Researcher: The target is a ferrous iron transporter FeoA-like domain-containing protein from Eubacteriales.

Target sequence: MKKGPPAHTGYERKGNGGVVMQSLSEVKAGAVCTIKWMFGNPQVMEFMHQHDIREGSTINVFQHGRDSMIIGMNNMRLAIGNEVAERIKV

Starting antibody Fv: VH: QVQLVQSGAEVKKPGSSVKVSCKASGYTFRFDPIHWVRQAPGQGLEWIGVINLGLGNTAYNQKFKGRATITADKSTSTAYMELSSLRSEDTAVYYCARPVYYGYYSDDYETVWGQGTLVTVSS VL: QIQLTQSPSSLSASVGDRVTITCSASSSVRNIYWYQQKPGKAPKAWIYKTSNLASGVPSRFSGSGSGTDYTLTISSLQPEDFATYYCQQNYEVAWTFGGGTKVEIK

Predicted structure:
């Protein structure tokens, strides 16, 4: 979510041929991606922010579990539920 | 108890702009989203966009093609929606809405709505 | 973006009737939210997370569904239930709403 002079929207960017945003839950294990959007429960957003996982962060996807996935940065790994990952756009 | 109170009705000419306010009272949070939704007379609900109050990031419905600008003032817990280059088709009741969460899951919420702001665009 | 198609767009029913409203999503969503709106008033949260009744909603209302197909059911229609009902998805950042179902007394 952004504020400022021009509107900055992930959902208003071009049709399917322009900027493509996918859910983090769809990113394959082994991939590196950059978070473009995070929405959801404010307490979860606070937790993510405290771990320096926010819009603009580059993260690794390490593995997928049944209902979760493991992501990380340099010196840290985090398990997050699939429902959280579905609301993180990369 | 969360309440959203919106600014009063406005009458505007085509080509002008309108800025509607939405003040959240009660408990407010730096990461809370505030959504904007409009409803033309006799029509359904149409999503305009959202702002995360604490982060200031926004997302918009592409239909508005950069005409909508959503901002917030954290110090007063107030969100604003500005719509420019108004047309008669923009006549609608404009609502702000806020999910109020019960737990830690992204889907465990009920939405609280503002009372609505009628914006009439006529020549 | 995910489109929601509500059916029917309007219906006319008698007090005591069982009423079912459907909401069909163009792709899978986790949950659907339902709102009740009476003329001149803001929408009110009615059913959240597919099957949970919002505060104060009578037990004659229920919600169900998964994937792309969701329903709101009123087991025995009462006079105060005449309103327009909207479904909504939050699976994407952008909210989308169904077109609404107007419930009228016969």
């Amino acid at each position: 979510m952004k504020k400022g002079p021009p509107a900055h929207t992930g959902y208003e960017r071009k049709g399917n041929g322009g900027v493509v945003m996918q859910s983090l839950s769809e990113v394959k294990a082994g991939a590196v991606c950059t978070i473009k959007w995070m929405f959801g429960n404010p307490q979860v957003m606070e937790f993510m922010h405290q771990h320096d996982i926010r819009e603009g962060s580059t993260i690794n996807v390490f593995q997928h579990g049944r209902d979760s996935m493991i992501i990380g940065m340099n010196n840290m790994r985090l398990a997050i539920g699939n429902e959280v990952a579905e609301r993180i756009k990369v | 108890q969360v309440q959203l109170v919106q600014s009063g009705a406005e009458v505007k000419k085509p080509g002008s702009s309108v800025k509607v306010s939405c003040k959240a009272s009660g408990y407010t949070f730096r990461f809370d989203p505030i959504h904007w939704v409009r409803q033309a007379p006799g029509q359904g609900l149409e999503w305009i966009g959202v702002i995360n109050l604490g982060l200031g990031n926004t997302a918009y419905n592409q239909k508005f093609k950069g005409r909508a600008t959503i901002t917030a003032d954290k110090s007063t817990s107030t969100a604003y929606m500005e719509l420019s280059s108004l047309r008669s088709e923009d006549t609608a009741v404009y609502y702000c809405a806020r999910p109020v969460y019960y737990g830690y899951y992204s889907d465990d919420y009920e939405t609280v709505w503002g009372q609505g702001t009628l914006v009439t665009v006529s020549s | 973006q995910i489109q929601l198609t509500q059916s029917p767009s309007s219906l006319s029913a008698s007090v005591g009737d069982r009423v079912t409203i459907t909401c069909s999503a163009s792709s899978s969503v986790r949950n659907i939210y339902w709102y009740q709106q009476k003329p001149g008033k803001a929408p009110k949260a009615w059913i959240y997370k597919t099957s949970n009744l919002a505060s104060g909603v009578p037990s004659r209302f229920s919600g169900s569904g998964s994937g792309t197909d969701y329903t709101l059911t009123i087991s025995s229609l009462q006079p105060e239930d005449f309103a327009t009902y909207y479904c909504q998805q939050n699976y994407e950042v952008a909210w989308t709403f169904g077109g609404g179902t107007k419930v009228e007394i016969k």

Modeller: Every structure and binding outcome here comes from computation, not from experimental measurement.

Researcher: With H: and L: marking the antibody's heavy and light chains, target residues unprefixed, and each chain numbered sequentially, what does H:P33L do?

Modeller: The predicted effect is positive. Proline in CDR-H1 has no lasting contact, whereas leucine just reaches the target's F39. The antibody shifts, bringing H:F29 against P42 and Q43 and pairing H:K65 with E12, while H:V50 leaves F39 and H:N57 leaves E55. The benefit may come from this repositioning. The mutant becomes the reference, which further mutants build on and are compared with.

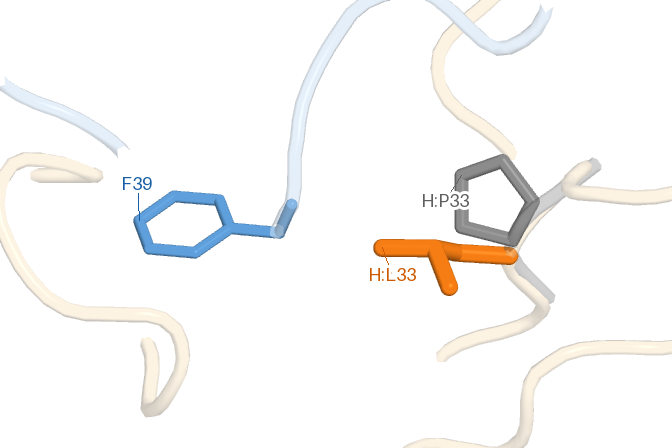
H:P33L beside F39, with the old side chain gray, the new one orange and the target blue. The close-ups each come from a single predicted structure, whose polar contacts are dashed; some don't hold up in repeat predictions, and the text doesn't count them.

Researcher: What about H:Y101T in CDR-H3?

Modeller: Its predicted effect is negative, so the reference stands. Tyrosine lies across G40, N41 and P42, but threonine covers only N41. The pose changes, and H:Y104 and H:Y105 come off Q43 and V44. A broad ring probably suits this stretch better than a short branched side chain.

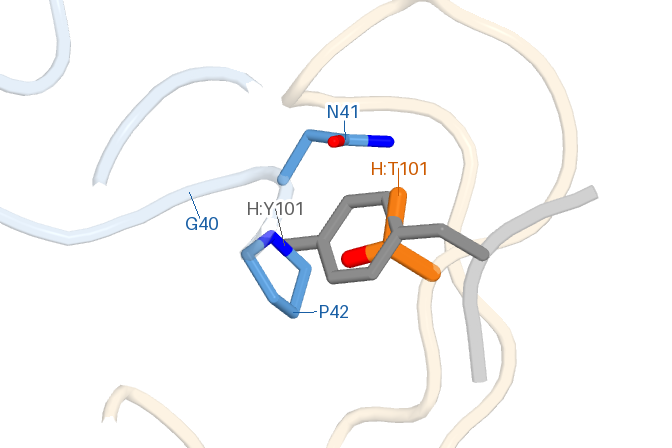
H:Y101T with G40, N41 and P42.

Researcher: And L:A94S in CDR-L3?

Modeller: The prediction is neutral. Alanine rests against Y11, while the similarly small serine only brushes R13. Alanine stays.

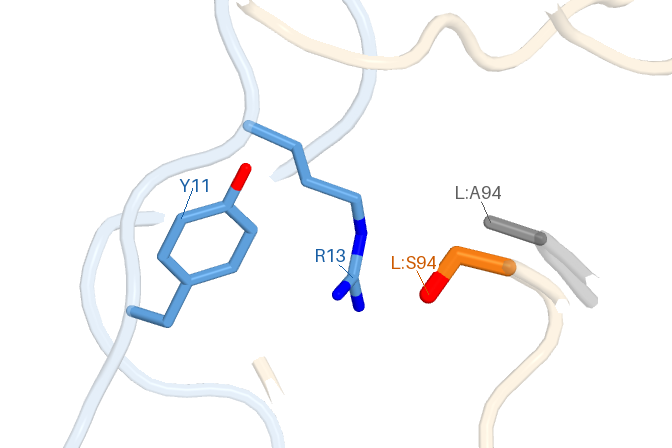
L:A94S with Y11 and R13.

Researcher: How does H:N52K with L:V93I fare?

Modeller: This pair has a positive predicted effect and becomes the reference. In CDR-H2, asparagine has no stable partner. Lysine lies against W37, hydrogen-bonds to the M38 backbone and forms a salt bridge with E55, using both its hydrocarbon stem and its charged tip. In CDR-L3, isoleucine keeps W37 and F39 and exchanges Y11 for M21 and K89. As the pose adjusts, H:L33 settles onto F39 and H:N57 regains its hydrogen bond to E55. Neither mutation can be credited alone.

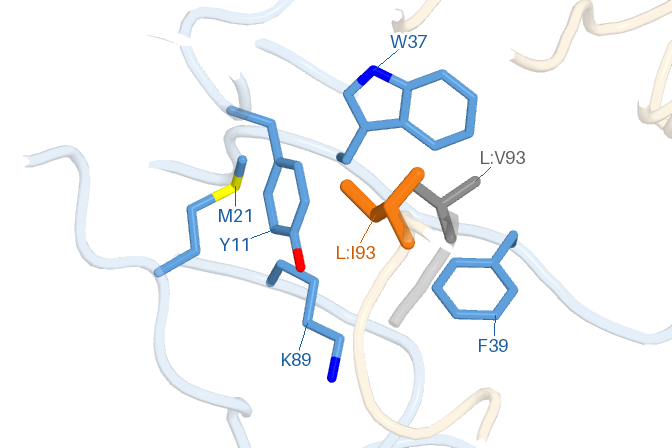
L:V93I among Y11, M21, W37, F39 and K89.

Researcher: What happens with H:A59L and L:N90D?

Modeller: The predicted effect is positive, and both join the reference. In a shifted pose, the CDR-H2 leucine leans on R13, where alanine only grazes H8 and W37. In CDR-L3, asparagine's faint contact with F39 and R87 gives way to an aspartate salt bridge with R87. Charge pairing, added packing or both could be responsible.

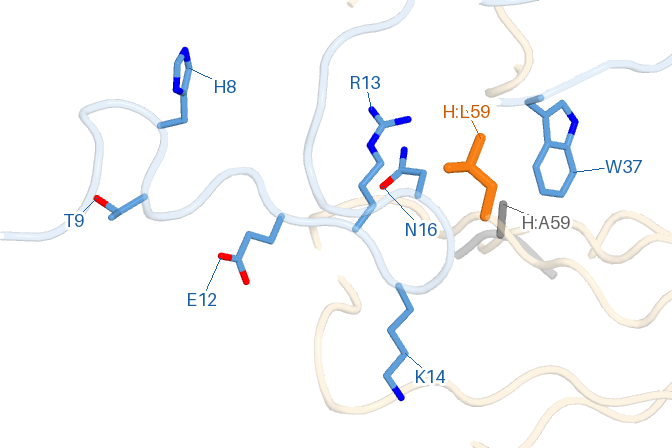
H:A59L with target residues including H8, R13 and W37.

Researcher: What does H:R30Y with H:T58I give?

Modeller: A negative predicted effect, so neither is kept. The CDR-H1 arginine forms a salt bridge with E46 on a target helix, and tyrosine finds no steady partner. H:58 in CDR-H2 is marginal with either residue. The lost charge pair is a plausible cause, though the antibody also moves and H:L33 loses its packing against F39.

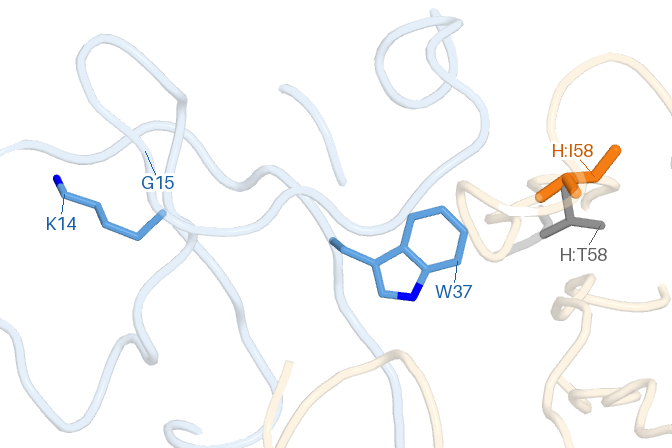
H:T58I near K14, G15 and W37.

Researcher: How about L:Y33F in CDR-L1?

Modeller: The predicted effect is neutral, and tyrosine remains. Removing the hydroxyl costs only a glancing contact with R87, while elsewhere H:Y60 meets H8.

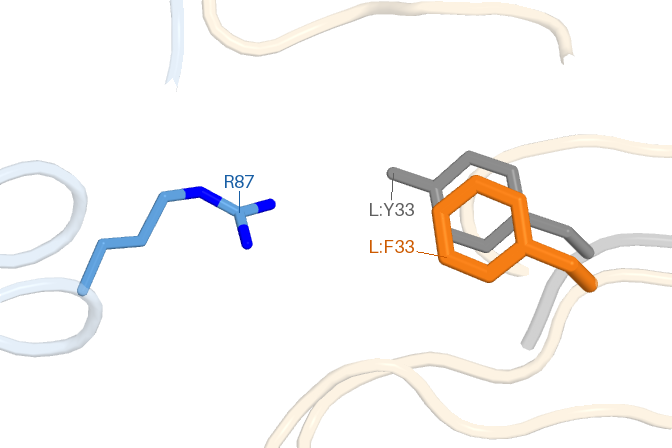
L:Y33F near R87.

Researcher: And H:Y101L combined with L:Y33W?

Modeller: Here the prediction is negative, leaving the reference in place. Leucine retains P42 but gives up G40 and N41, and tryptophan has no consistent contact. H:Y104 gains contacts in the altered pose, but CDR-H1 loses some packing. Together with the threonine mutant, this suggests that H:101 benefits from its ring, although the tryptophan may share the blame.

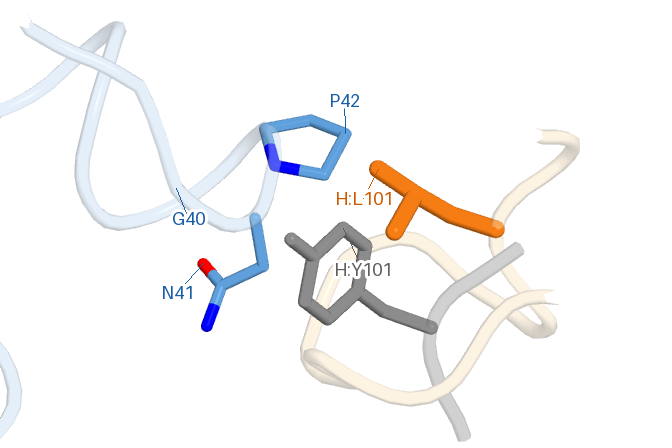
H:Y101L with G40, N41 and P42.

Researcher: What does H:F31I do in CDR-H1?

Modeller: It comes out neutral in the prediction and is not adopted. Phenylalanine spans P42, M45, E46 and H49 along the helix. Isoleucine reaches only P42 and M45, so covering that nonpolar part may be enough.

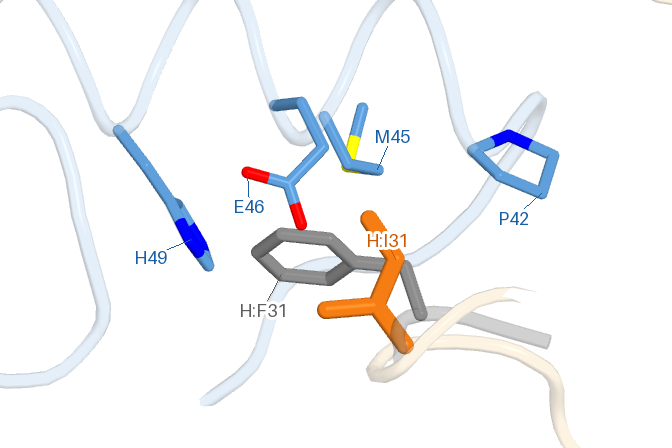
H:F31I with P42, M45, E46 and H49.

Researcher: What about H:R30T plus H:L33E?

Modeller: The predicted effect is negative, and both are dropped. Threonine loses the E46 salt bridge, while glutamate only skims W37, M38 and F39 in place of leucine's packing on F39. A charge beside this hydrophobic patch is probably unfavorable, but the two costs cannot be separated.

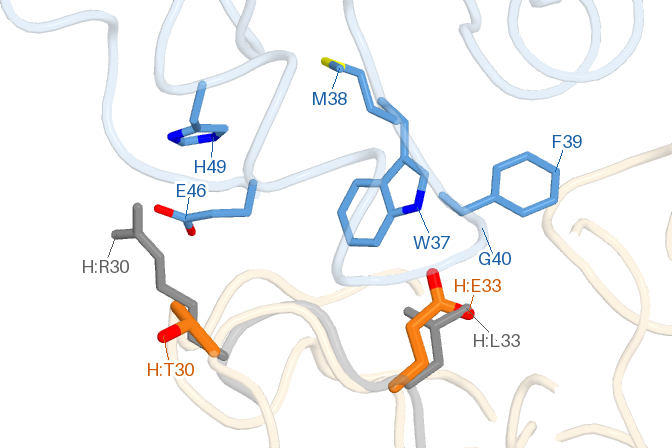
H:L33E and H:R30T with target residues including W37, M38, F39 and E46.

Researcher: How does H:K52D with H:Y105I fare?

Modeller: Its predicted effect is strongly negative, so the reference holds. There, lysine engages W37, M38 and E55, and the CDR-H3 tyrosine rests on Q43 and V44. The mutant cannot be placed reliably on the target, so its contacts are unknown. Repulsion between aspartate and E55 is a reasonable guess, though isoleucine may contribute.

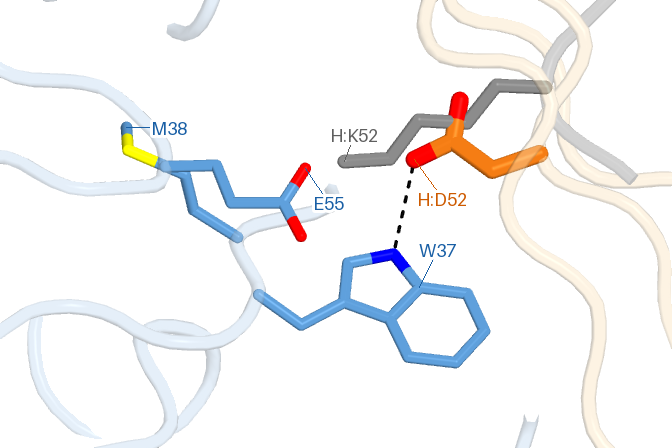
H:K52D with W37, M38 and E55.

Researcher: And L:I93L?

Modeller: The prediction is essentially unchanged, and isoleucine stays. Leucine lets go of M21 and K89 but holds W37 and F39, suggesting that those aromatic rings are this position's main partners.

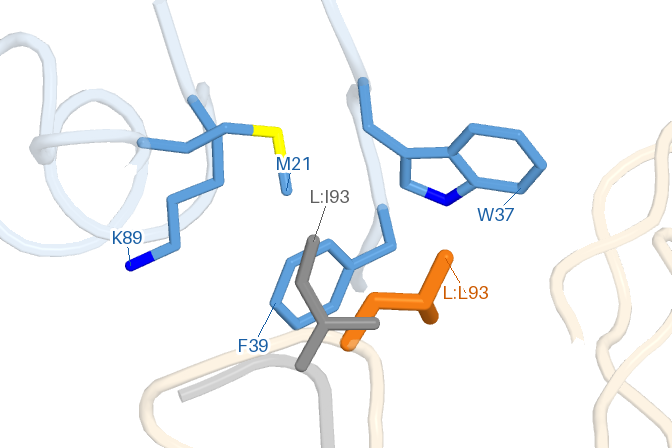
L:I93L among M21, W37, F39 and K89.

Researcher: What happens with H:F31Y and H:L59A?

Modeller: Their joint predicted effect is neutral, so neither carries forward. Tyrosine keeps phenylalanine's partners, adds M38 and hydrogen-bonds to H49. Alanine sits against W37 instead of leucine's R13 as the pose shifts. The mutations may offset each other, or both may matter little.

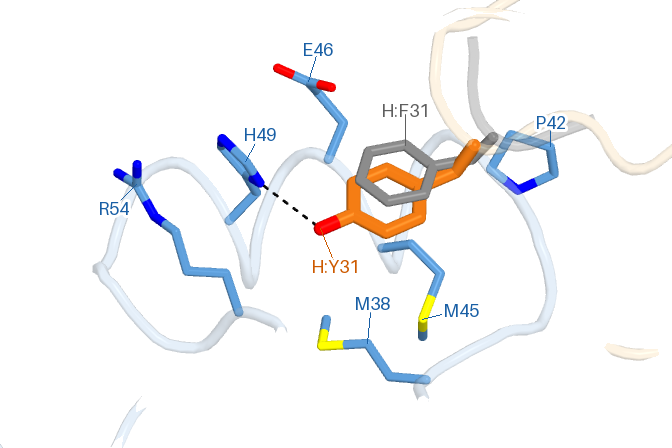
H:F31Y with M38, P42, M45, E46, H49 and R54.

Researcher: What about H:Y105D?

Modeller: Neutral is the prediction, and tyrosine is retained. Its packing on Q43 and V44 gives way to aspartate's light touch on N41 and V44. The contacts do not explain why this costs so little.

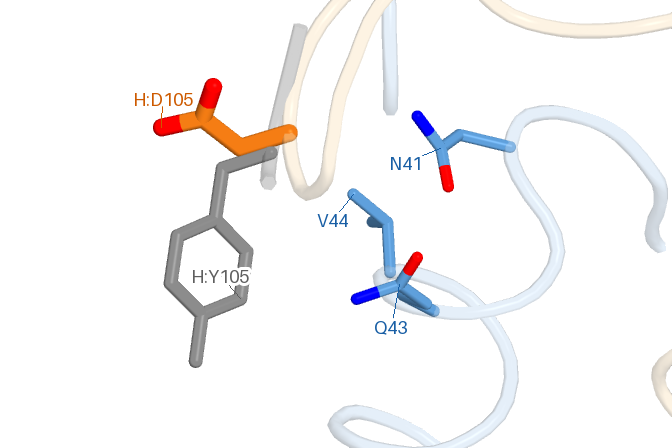
H:Y105D near N41, Q43 and V44.

Researcher: And H:Y105R together with L:I93V?

Modeller: The predicted effect is positive, making this the reference. Arginine keeps V44, reaches F47 and makes a backbone hydrogen bond with Q43. Valine, the starting residue at L:93, gives up M21 but retains W37, F39 and K89. Arginine's reach along the helix may help, though no mutant isolates it.

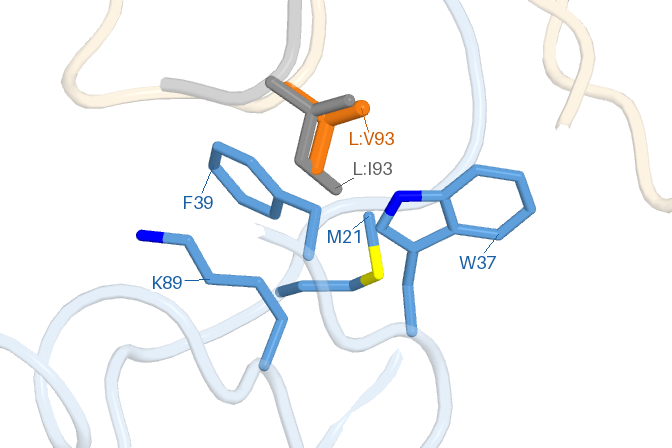
L:I93V among M21, W37, F39 and K89.

Researcher: What do H:Y102I and H:G103L do in CDR-H3?

Modeller: They have a neutral predicted effect and are left out. Isoleucine loses tyrosine's slight contact with N41. H:103 keeps its backbone hydrogen bond to N41, which apparently does not require glycine.

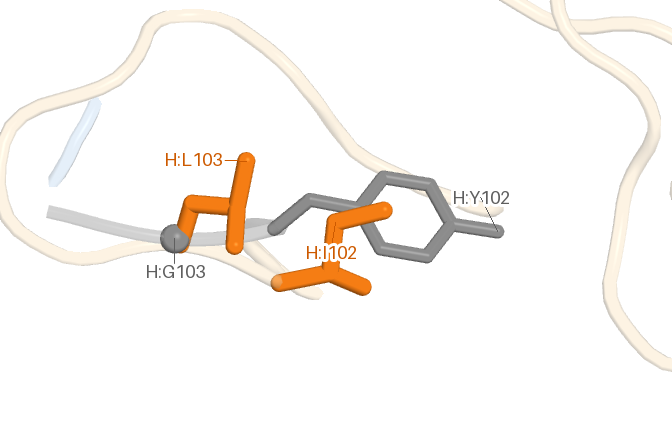
H:G103L and H:Y102I, with no target residue close enough to be drawn.

Researcher: How about H:Y102R with H:R105L?

Modeller: The predicted effect is neutral, so the reference is unchanged. Arginine at H:102 loses the faint N41 contact. Leucine at H:105 lies against Q43 and V44 without the hydrogen bond or F47, which cautions against treating arginine there as essential.

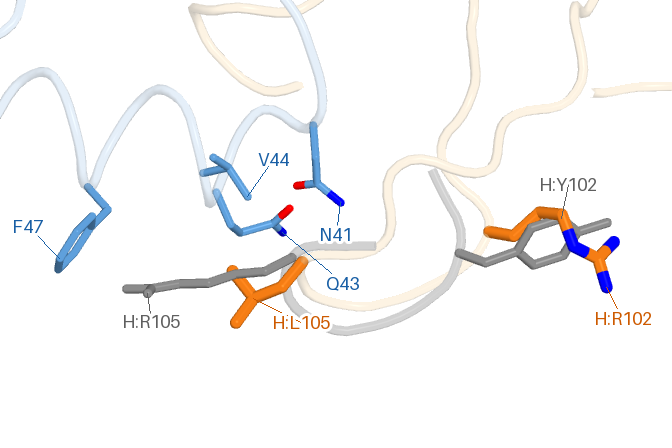
H:R105L and H:Y102R with N41, Q43, V44 and F47.

Researcher: Which design ranks highest overall?

Modeller: The one carrying H:P33L, H:N52K, H:A59L, H:Y105R and L:N90D. It is predicted to be far better than the start, with a confidently modelled interface.

Its sequence: VH: QVQLVQSGAEVKKPGSSVKVSCKASGYTFRFDLIHWVRQAPGQGLEWIGVIKLGLGNTLYNQKFKGRATITADKSTSTAYMELSSLRSEDTAVYYCARPVYYGYRSDDYETVWGQGTLVTVSS VL: QIQLTQSPSSLSASVGDRVTITCSASSSVRNIYWYQQKPGKAPKAWIYKTSNLASGVPSRFSGSGSGTDYTLTISSLQPEDFATYYCQQDYEVAWTFGGGTKVEIK

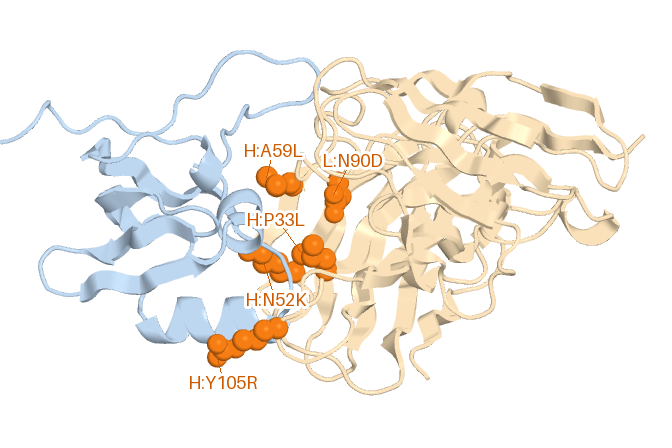
The whole final complex, with the target pale blue, the antibody pale orange and side chains that differ from the start as orange spheres.

Researcher: What does this target want from a binder?

Modeller: The predictions favor nonpolar packing flanked by complementary charges, though much of the evidence comes from paired mutations. Around W37 and F39, they favor leucine at H:33 and an aliphatic residue at L:93, whether valine, isoleucine or leucine. Lysine at H:52 links that patch to E55. Across G40 to P42, tyrosine is preferred at H:101, while H:31 accepts phenylalanine, isoleucine or tyrosine against P42 and M45. Arginine at H:30 suits E46, and aspartate at L:90 suits R87.

H:59, H:102, H:103 and H:105 look more tolerant, with leucine at H:59 resting on W37 and arginine at H:105 reaching F47 in the top design. The predictions argue against replacing the H:101 ring with a smaller side chain, removing the positive charge at H:30, or placing an acid at H:33 or, especially, H:52.